A nanobody against nucleoside 2-deoxyribosyltransferase

The target, nucleoside 2-deoxyribosyltransferase from Magnetospirillum sp. UT-4: MGVGTTDWIGGVVKVAVIGSFKQHYPAVKDVIGVFRDAGLHVTSPAGSDLAVAEVDFVRFETDRAEYSDAEIQAVTLCNIFEADAIYVVAPGGYVGRTTCYEIGRIIQAGKPLYVSETIKDLPIQIPSSHVISAVELGIRFAANDVRAFTWDRGSVIADAEARLVVSA

The starting nanobody, numbered sequentially along its chain: QVQLQESGGGLVQPGGSLRLSCAASGDISSFYFLGWYRQSPGKQRELVATITKSGIIYHVYSVKGRFTISRENAKNAWYLQMNSLKPEDTGVYYCHAIPRSKRESWGQGTQVTVSS

Predicted structure:
Amino acid sequence: MGVGTTDWIGGVVKVAVIGSFKQHYPAVKDVIGVFRDAGLHVTSPAGSDLAVAEVDFVRFETDRAEYSDAEIQAVTLCNIFEADAIYVVAPGGYVGRTTCYEIGRIIQAGKPLYVSETIKDLPIQIPSSHVISAVELGIRFAANDVRAFTWDRGSVIADAEARLVVSA
Amino acid sequence: QVQLQESGGGLVQPGGSLRLSCAASGDISSFYFLGWYRQSPGKQRELVATITKSGIIYHVYSVKGRFTISRENAKNAWYLQMNSLKPEDTGVYYCHAIPRSKRESWGQGTQVTVSS
Repeated sequence: MGVGTTDWIGGVVKVAVIGSFKQHYPAVKDVIGVFRDAGLHVTSPAGSDLAVAEVDFVRFETDRAEYSDAEIQAVTLCNIFEADAIYVVAPGGYVGRTTCYEIGRIIQAGKPLYVSETIKDLPIQIPSSHVISAVELGIRFAANDVRAFTWDRGSVIADAEARLVVSA
Repeated sequence: QVQLQESGGGLVQPGGSLRLSCAASGDISSFYFLGWYRQSPGKQRELVATITKSGIIYHVYSVKGRFTISRENAKNAWYLQMNSLKPEDTGVYYCHAIPRSKRESWGQGTQVTVSS
């Protein structure tokens, strides 16, 4: 079986999609569809269909049934960190406590982070240059335009955050 | 590199219609995105509508219900049907594509003017 010539070009942009899946499943599913159709590899969630609905911890059909919720979250973090960039689905500006934790881990690791809209339940402000629709981001990533996460220049916050980020 | 050429722009009264066409120099069937952008006077270029390889369609909120993007792979072309035009739709419209090679391409732009 032959492998197409595209396998030698720069690689496929990998993206993770995070957010409050319990509250925003239809939006998350739409975003995953847009990114996959754009030729991106979605590292998390691995599938788009829920295995169990209306529970405190959302599971997908690809999650191991024998794993606890905490074990599923740990594997999910690994899949998120495999991505070249992370997209936060935040309808109404809400992400919930788990996603806030994930955002903190992502920012500390210095990974590119984008959000669907301004997040209201996060104690920091994501720069407006990183607020973007899934379609527009999909267009960028389809063209291999992945930009580093940067704070707005000239502020105490930007200076403090620069000292905390771990360089890759 | 794929070359793109727009046509169909012009002057139209509010409430009128126009149909923009984009012709590509090569096969578009594998392109990740086919789209339309516009640039109004004094503003930055903005996405208007796009259609993906599998047919997922997106229209920005300000044109949803009035504009329709479509594609015709056999003619290496895609279109923007613009109905119920408003003065704020005035601007230069550019077709845009992202081929499988990921080298995005732009047309030269076509003027759309909505004025009484």

Every structure and effect on binding described here was computed, not measured.

Round 1. The swaps were Y to K at position 32 in CDR1 and I to F at 56 in CDR2. Y32 had touched target A38, G39 and A142, and I56 target V34. Predicted binding was improved, making this the running best. K32 hydrogen-bonded to the backbone of A38, while F56 spread over target D30, G33 and V34. Either the polar anchor or the broader cover of the helix may have helped.

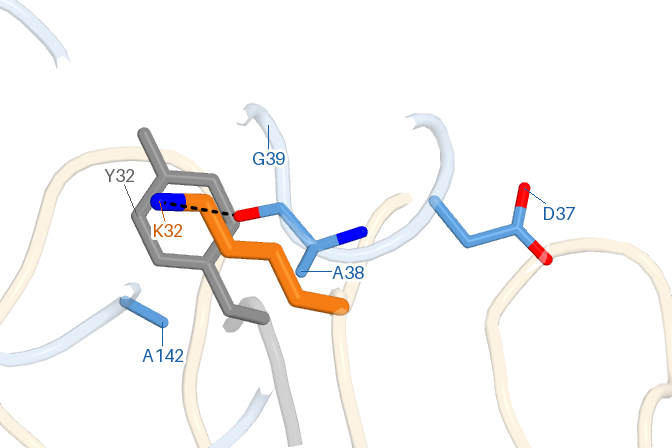
Y to K at 32 near target A38, with the old side chain gray, the new one orange and target residues blue. Throughout, dashed lines are the polar contacts of just the one model drawn; the description keeps to bonds found in a majority of the models.

Round 2. Next came K to Q at 32, which had bonded to target A38, and T to R at 52 in CDR2, which had hydrogen-bonded to target D37. The pair was computed to be unfavorable. R52 formed a salt bridge with D37, but Q32 only grazed A38 and binder S54 lost its backbone bond to D37. The new charge pair apparently did not repay those losses.

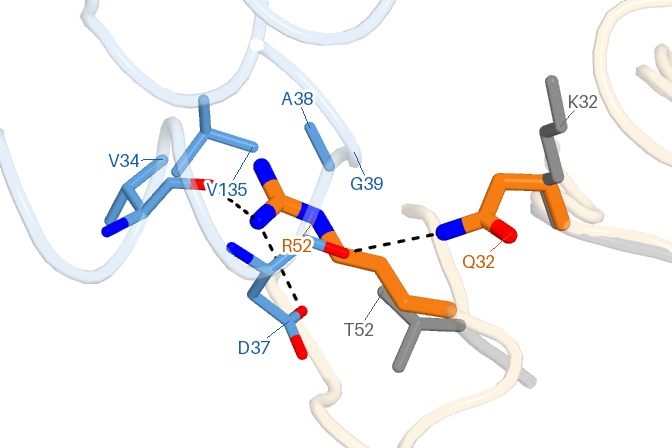
T to R at 52 and K to Q at 32, near target V34, D37 and A38.

Round 3. The swaps were F to R at 33 in CDR1 and K to R at 53 in CDR2. F33 had rested on target A38, G138 and I139, and K53 on target D37. Predicted binding was sharply reduced. No reliable pose emerged, plausibly because a charge suited the nonpolar patch under position 33 poorly.

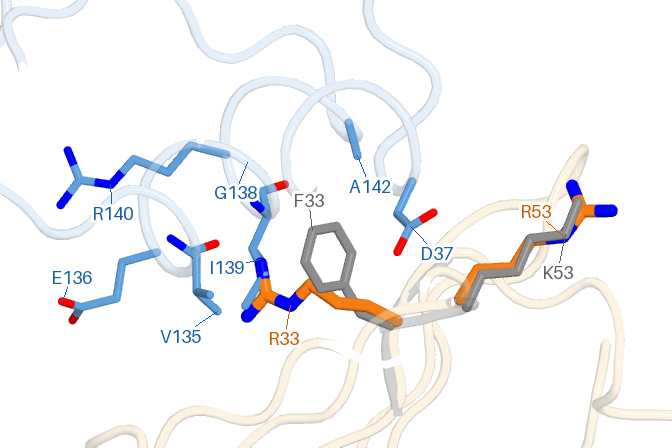
F to R at 33 and K to R at 53, near target D37, G138 and I139.

Round 4. This round tried K to T at 32, the partner of target A38, and T to I at 50 in CDR2, which lay against target V135. Together they were predicted to impair binding severely. The nanobody could not be placed with confidence. Threonine may have been too short to reach A38, or isoleucine too bulky beside V135.

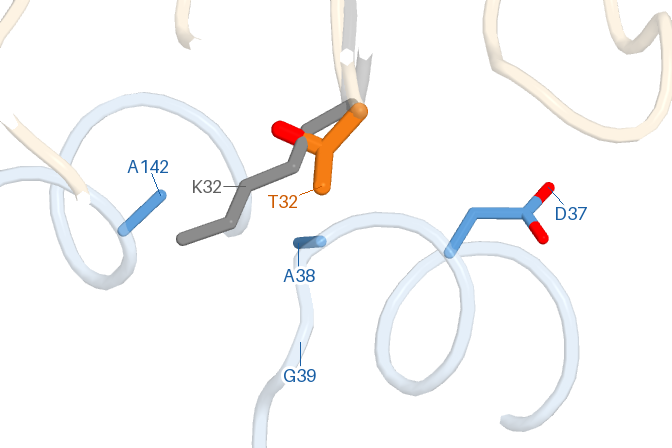
K to T at 32, near target D37 and A38.

Round 5. The swaps were Y to E at 58 in CDR2 and H to F at 96 in CDR3. Y58 had covered target S133, V135 and E136, whereas H96 just brushed target I139. Predicted binding was reduced. E58 hydrogen-bonded to S133 and F96 settled on I139, but framework L47 lost touch with E136. Trading a ring for an acid near E136 may have been the cost.

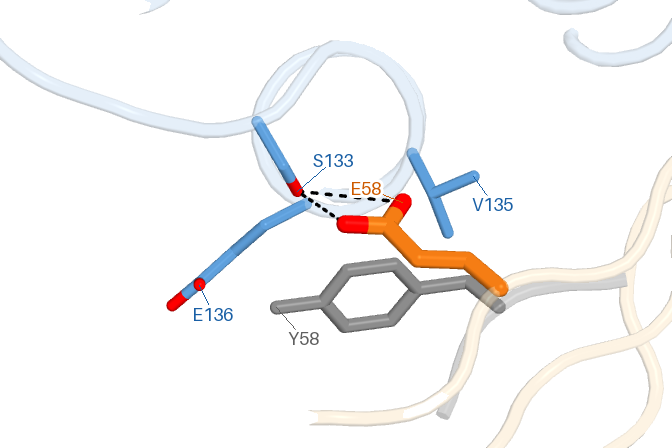
Y to E at 58, near target S133, V135 and E136.

Round 6. Then came T to K at 52, bonded to target D37, and Y to F at 58, lying over target S133, V135 and E136. This was computed to be strongly unfavorable. The pose shifted: K52 hardly reached D37, F58 kept only V135, and binder K32 left target A38. The long lysine probably fitted badly where threonine had sat.

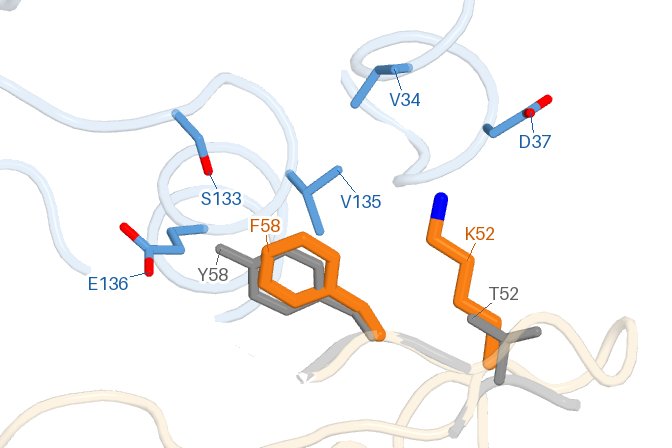
T to K at 52 and Y to F at 58, near target D37 and V135.

Round 7. The swaps were K to R at 32, which had held target A38, and Y to W at 58, which had spanned target S133, V135 and E136. They were predicted to improve binding, and both entered the running best. R32 kept the backbone bond to A38 and also leaned on target D37, while W58 covered S133 and V135. Arginine's broad, positive tip near an acid, or the larger ring on valine, could explain the gain.

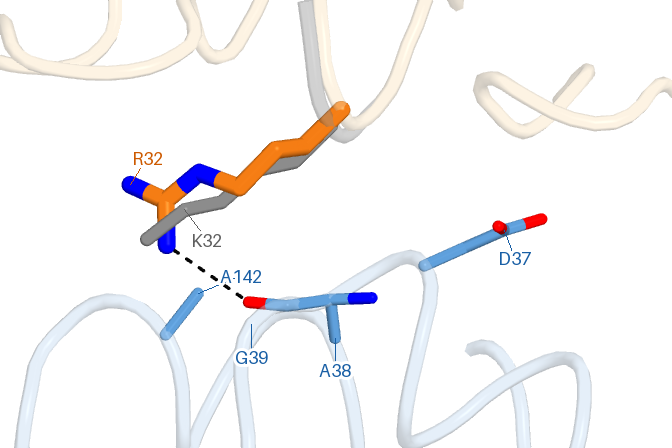
K to R at 32, near target D37 and A38.

Round 8. In CDR3, the swaps were I to V at 98, which had touched target I139, and K to R at 102, which had no stable partner. Predicted binding was improved, and both were carried forward. V98 made only glancing contact, but R102 reached target A142. Binder F33 gained target V34, binder H96 met I139, and binder R32 moved its backbone bond from A38 to D37. The smaller valine may have let its neighbors settle closer, though its effect was not separated from the arginine's.

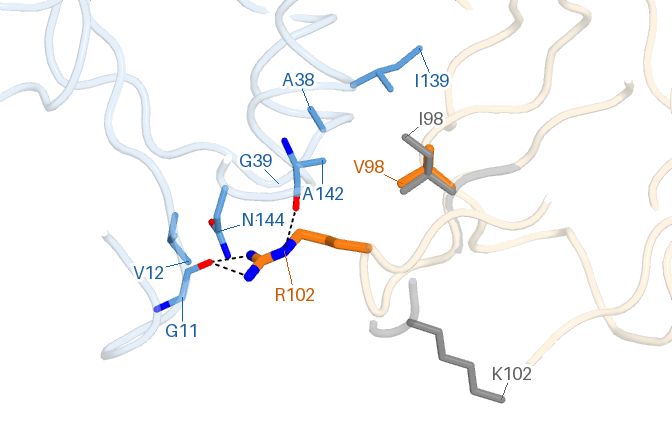
I to V at 98 and K to R at 102, near target I139 and A142.

Round 9. This round combined F to Y at 33 with T to K at 52. F33 had nestled among target V34, A38, V135, G138 and I139, and T52 had bonded to target D37. Predicted binding was greatly reduced. In a shifted pose, K52 made a salt bridge with D37, but Y33 retained only I139 and binder R32 lost D37 and A38. An added hydroxyl in a nonpolar site, or the lysine's length, likely displaced the nanobody.

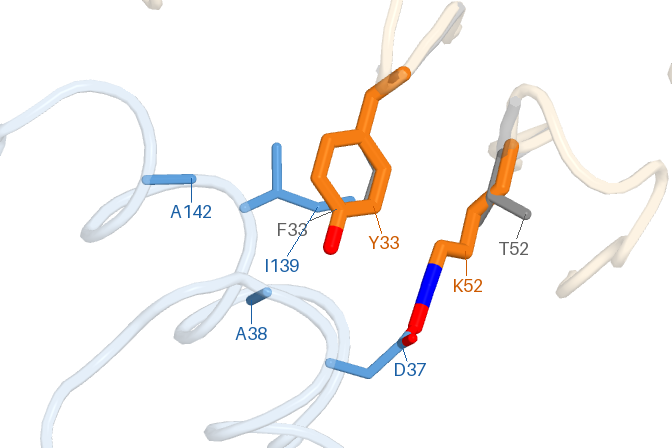
F to Y at 33 and T to K at 52, near target D37, A38 and I139.

Round 10. The swaps were T to S at 50, against target V135, and R to Y at 102, against target A142. The result was computed to be highly unfavorable. Yet both contacts survived, and Y102 added a hydrogen bond to the backbone of target A38. Binder K53 lost D37 and binder F56 lost V135, but the contacts did not readily explain so large a drop.

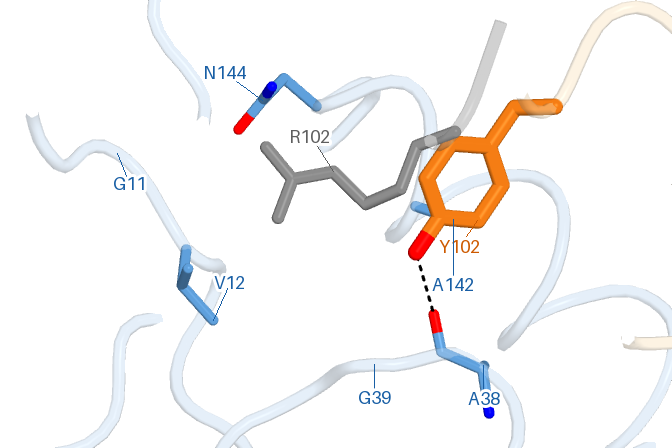
R to Y at 102, near target A38 and A142.

Round 11. Next were R to N at 32, which had gripped target D37 and A38, and F to I at 56, which had covered target D30, V34 and V135. These were predicted to impair binding. N32 touched D37 without the backbone bond, and I56 lay on target D30, G33 and V34 but missed V135. Both smaller side chains seemed to lack reach.

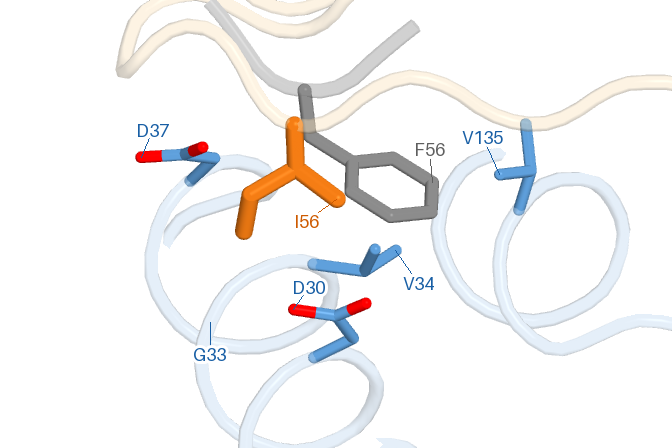
F to I at 56, near target D30, V34 and V135.

Round 12. The swaps were T to F at 52, bonded to target D37, and W to Q at 58, resting on target S133 and V135. Predicted binding was heavily reduced. F52 touched target V34, D37 and V135 but could offer no side-chain hydrogen bond, Q58 kept only V135, and binder R32 came off D37 and A38. Extra nonpolar contact apparently could not replace the polar anchoring.

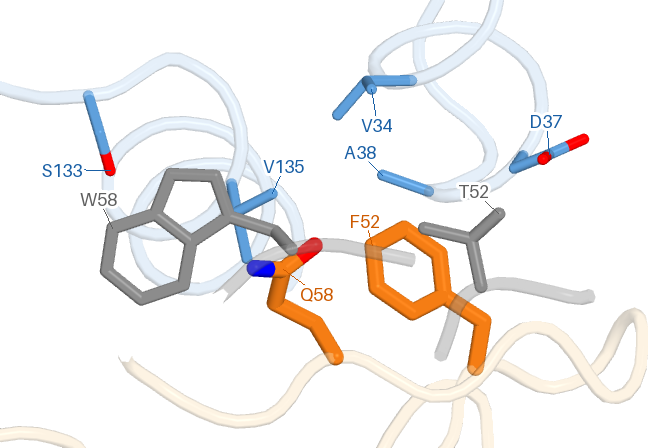
T to F at 52 and W to Q at 58, near target D37, S133 and V135.

Round 13. In CDR2, the swaps were S to F at 54 and F to L at 56. S54 had made backbone and side-chain hydrogen bonds with target D37, and F56 had spanned target D30, V34 and V135. They were computed to be very unfavorable. F54 merely rested on D37, L56 kept only V34, and binder R32 also lost D37. Stripping the aspartate of its partners was a likely cause.

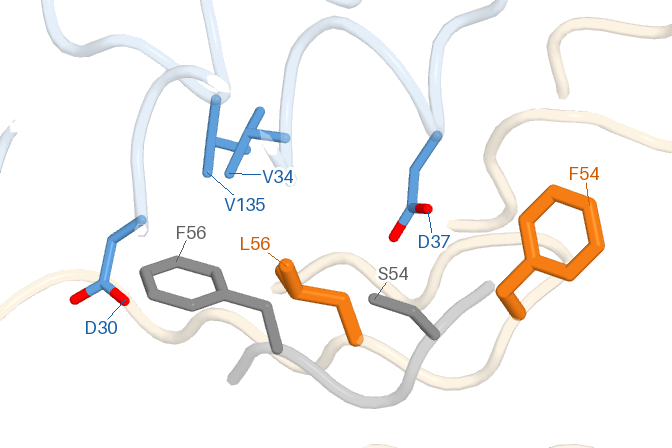
S to F at 54 and F to L at 56, near target D30, V34 and D37.

Round 14. This round paired F to L at 33, in the patch between target V34 and I139, with F to V at 56, over target D30, V34 and V135. The pair was predicted to impair binding greatly. No dependable pose was found, perhaps because the smaller side chains left hydrophobic surface unfilled.

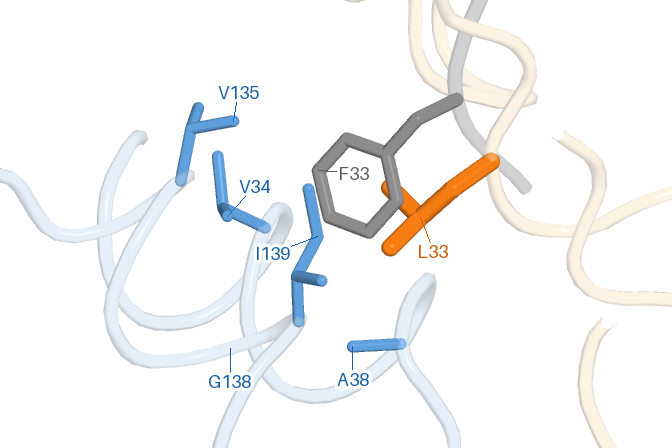
F to L at 33, near target V34, A38 and I139.

Round 15. The swaps were F to Y at 33, seated between target V34 and I139, and T to E at 50, beside target V135. Predicted binding was steeply reduced. The pose was uncertain, but a hydroxyl and a carboxylate would both be costly to bury against such nonpolar residues.

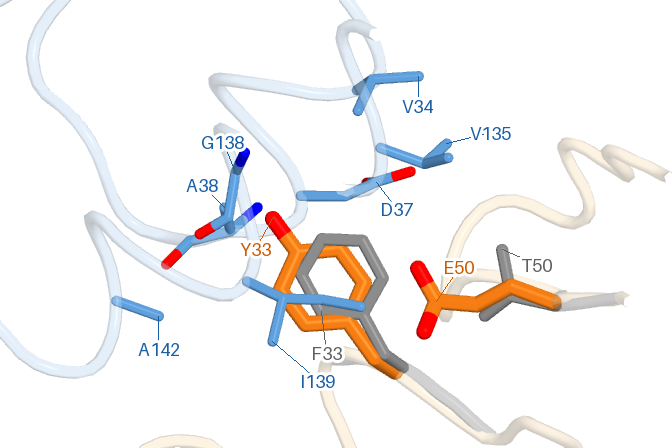
F to Y at 33 and T to E at 50, near target V135 and I139.

Round 16. Here the swaps were F to L at 33 and T to D at 50, both positions that had touched target V135. They were computed to be strongly unfavorable. Again no trustworthy pose emerged. Leucine may have underfilled the ring's site, or aspartate brought a charge too close to the valine.

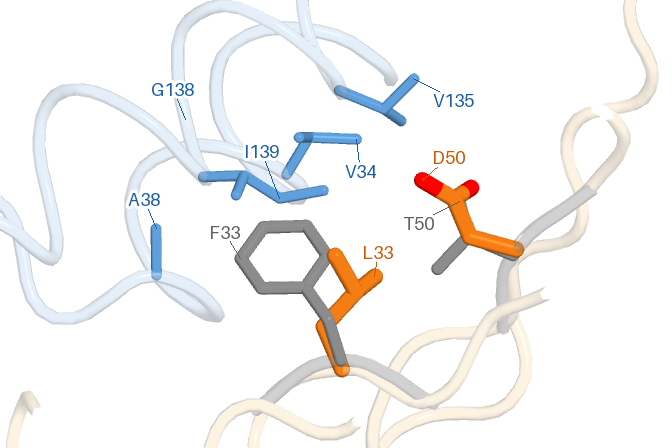
F to L at 33 and T to D at 50, near target V34, V135 and I139.

The best design overall came from round 8 and carried R32, F56, W58, V98 and R102. Its interface was modelled with confidence, and its predicted binding was greatly improved over the start.

Its sequence: QVQLQESGGGLVQPGGSLRLSCAASGDISSFRFLGWYRQSPGKQRELVATITKSGFIWHVYSVKGRFTISRENAKNAWYLQMNSLKPEDTGVYYCHAVPRSRRESWGQGTQVTVSS

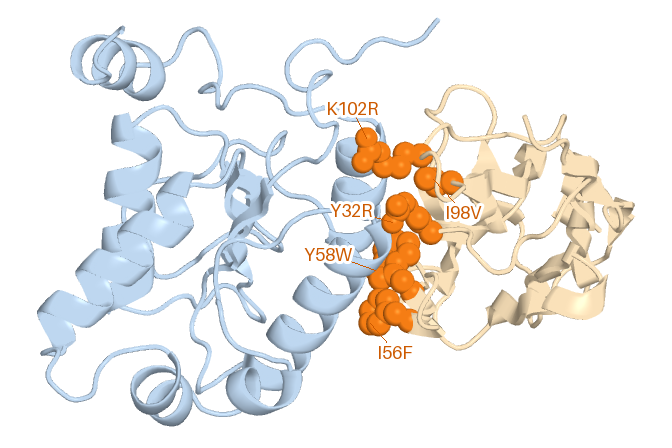
The final complex, with the target pale blue, the nanobody pale orange and side chains that differ from the start as orange spheres.

Because swaps always came in pairs, the preferences at single positions remained inferences. The predictions favored covering the target's nonpolar helical surface with binder F33 among V34, A38, V135, G138 and I139, flanked by T50 on V135 and large rings at 56 and 58. They also favored surrounding target D37 with small hydroxyl side chains at binder positions 52 and 54, plus a long, basic residue at 32 that reached the nearby backbone. In CDR3, they favored V98 together with R102, the latter against target A142.

They argued against replacing binder F33 or T50, even conservatively, against shrinking the rings at 56 and 58, and against bulk at 52 or 54, even when it offered a salt bridge to target D37.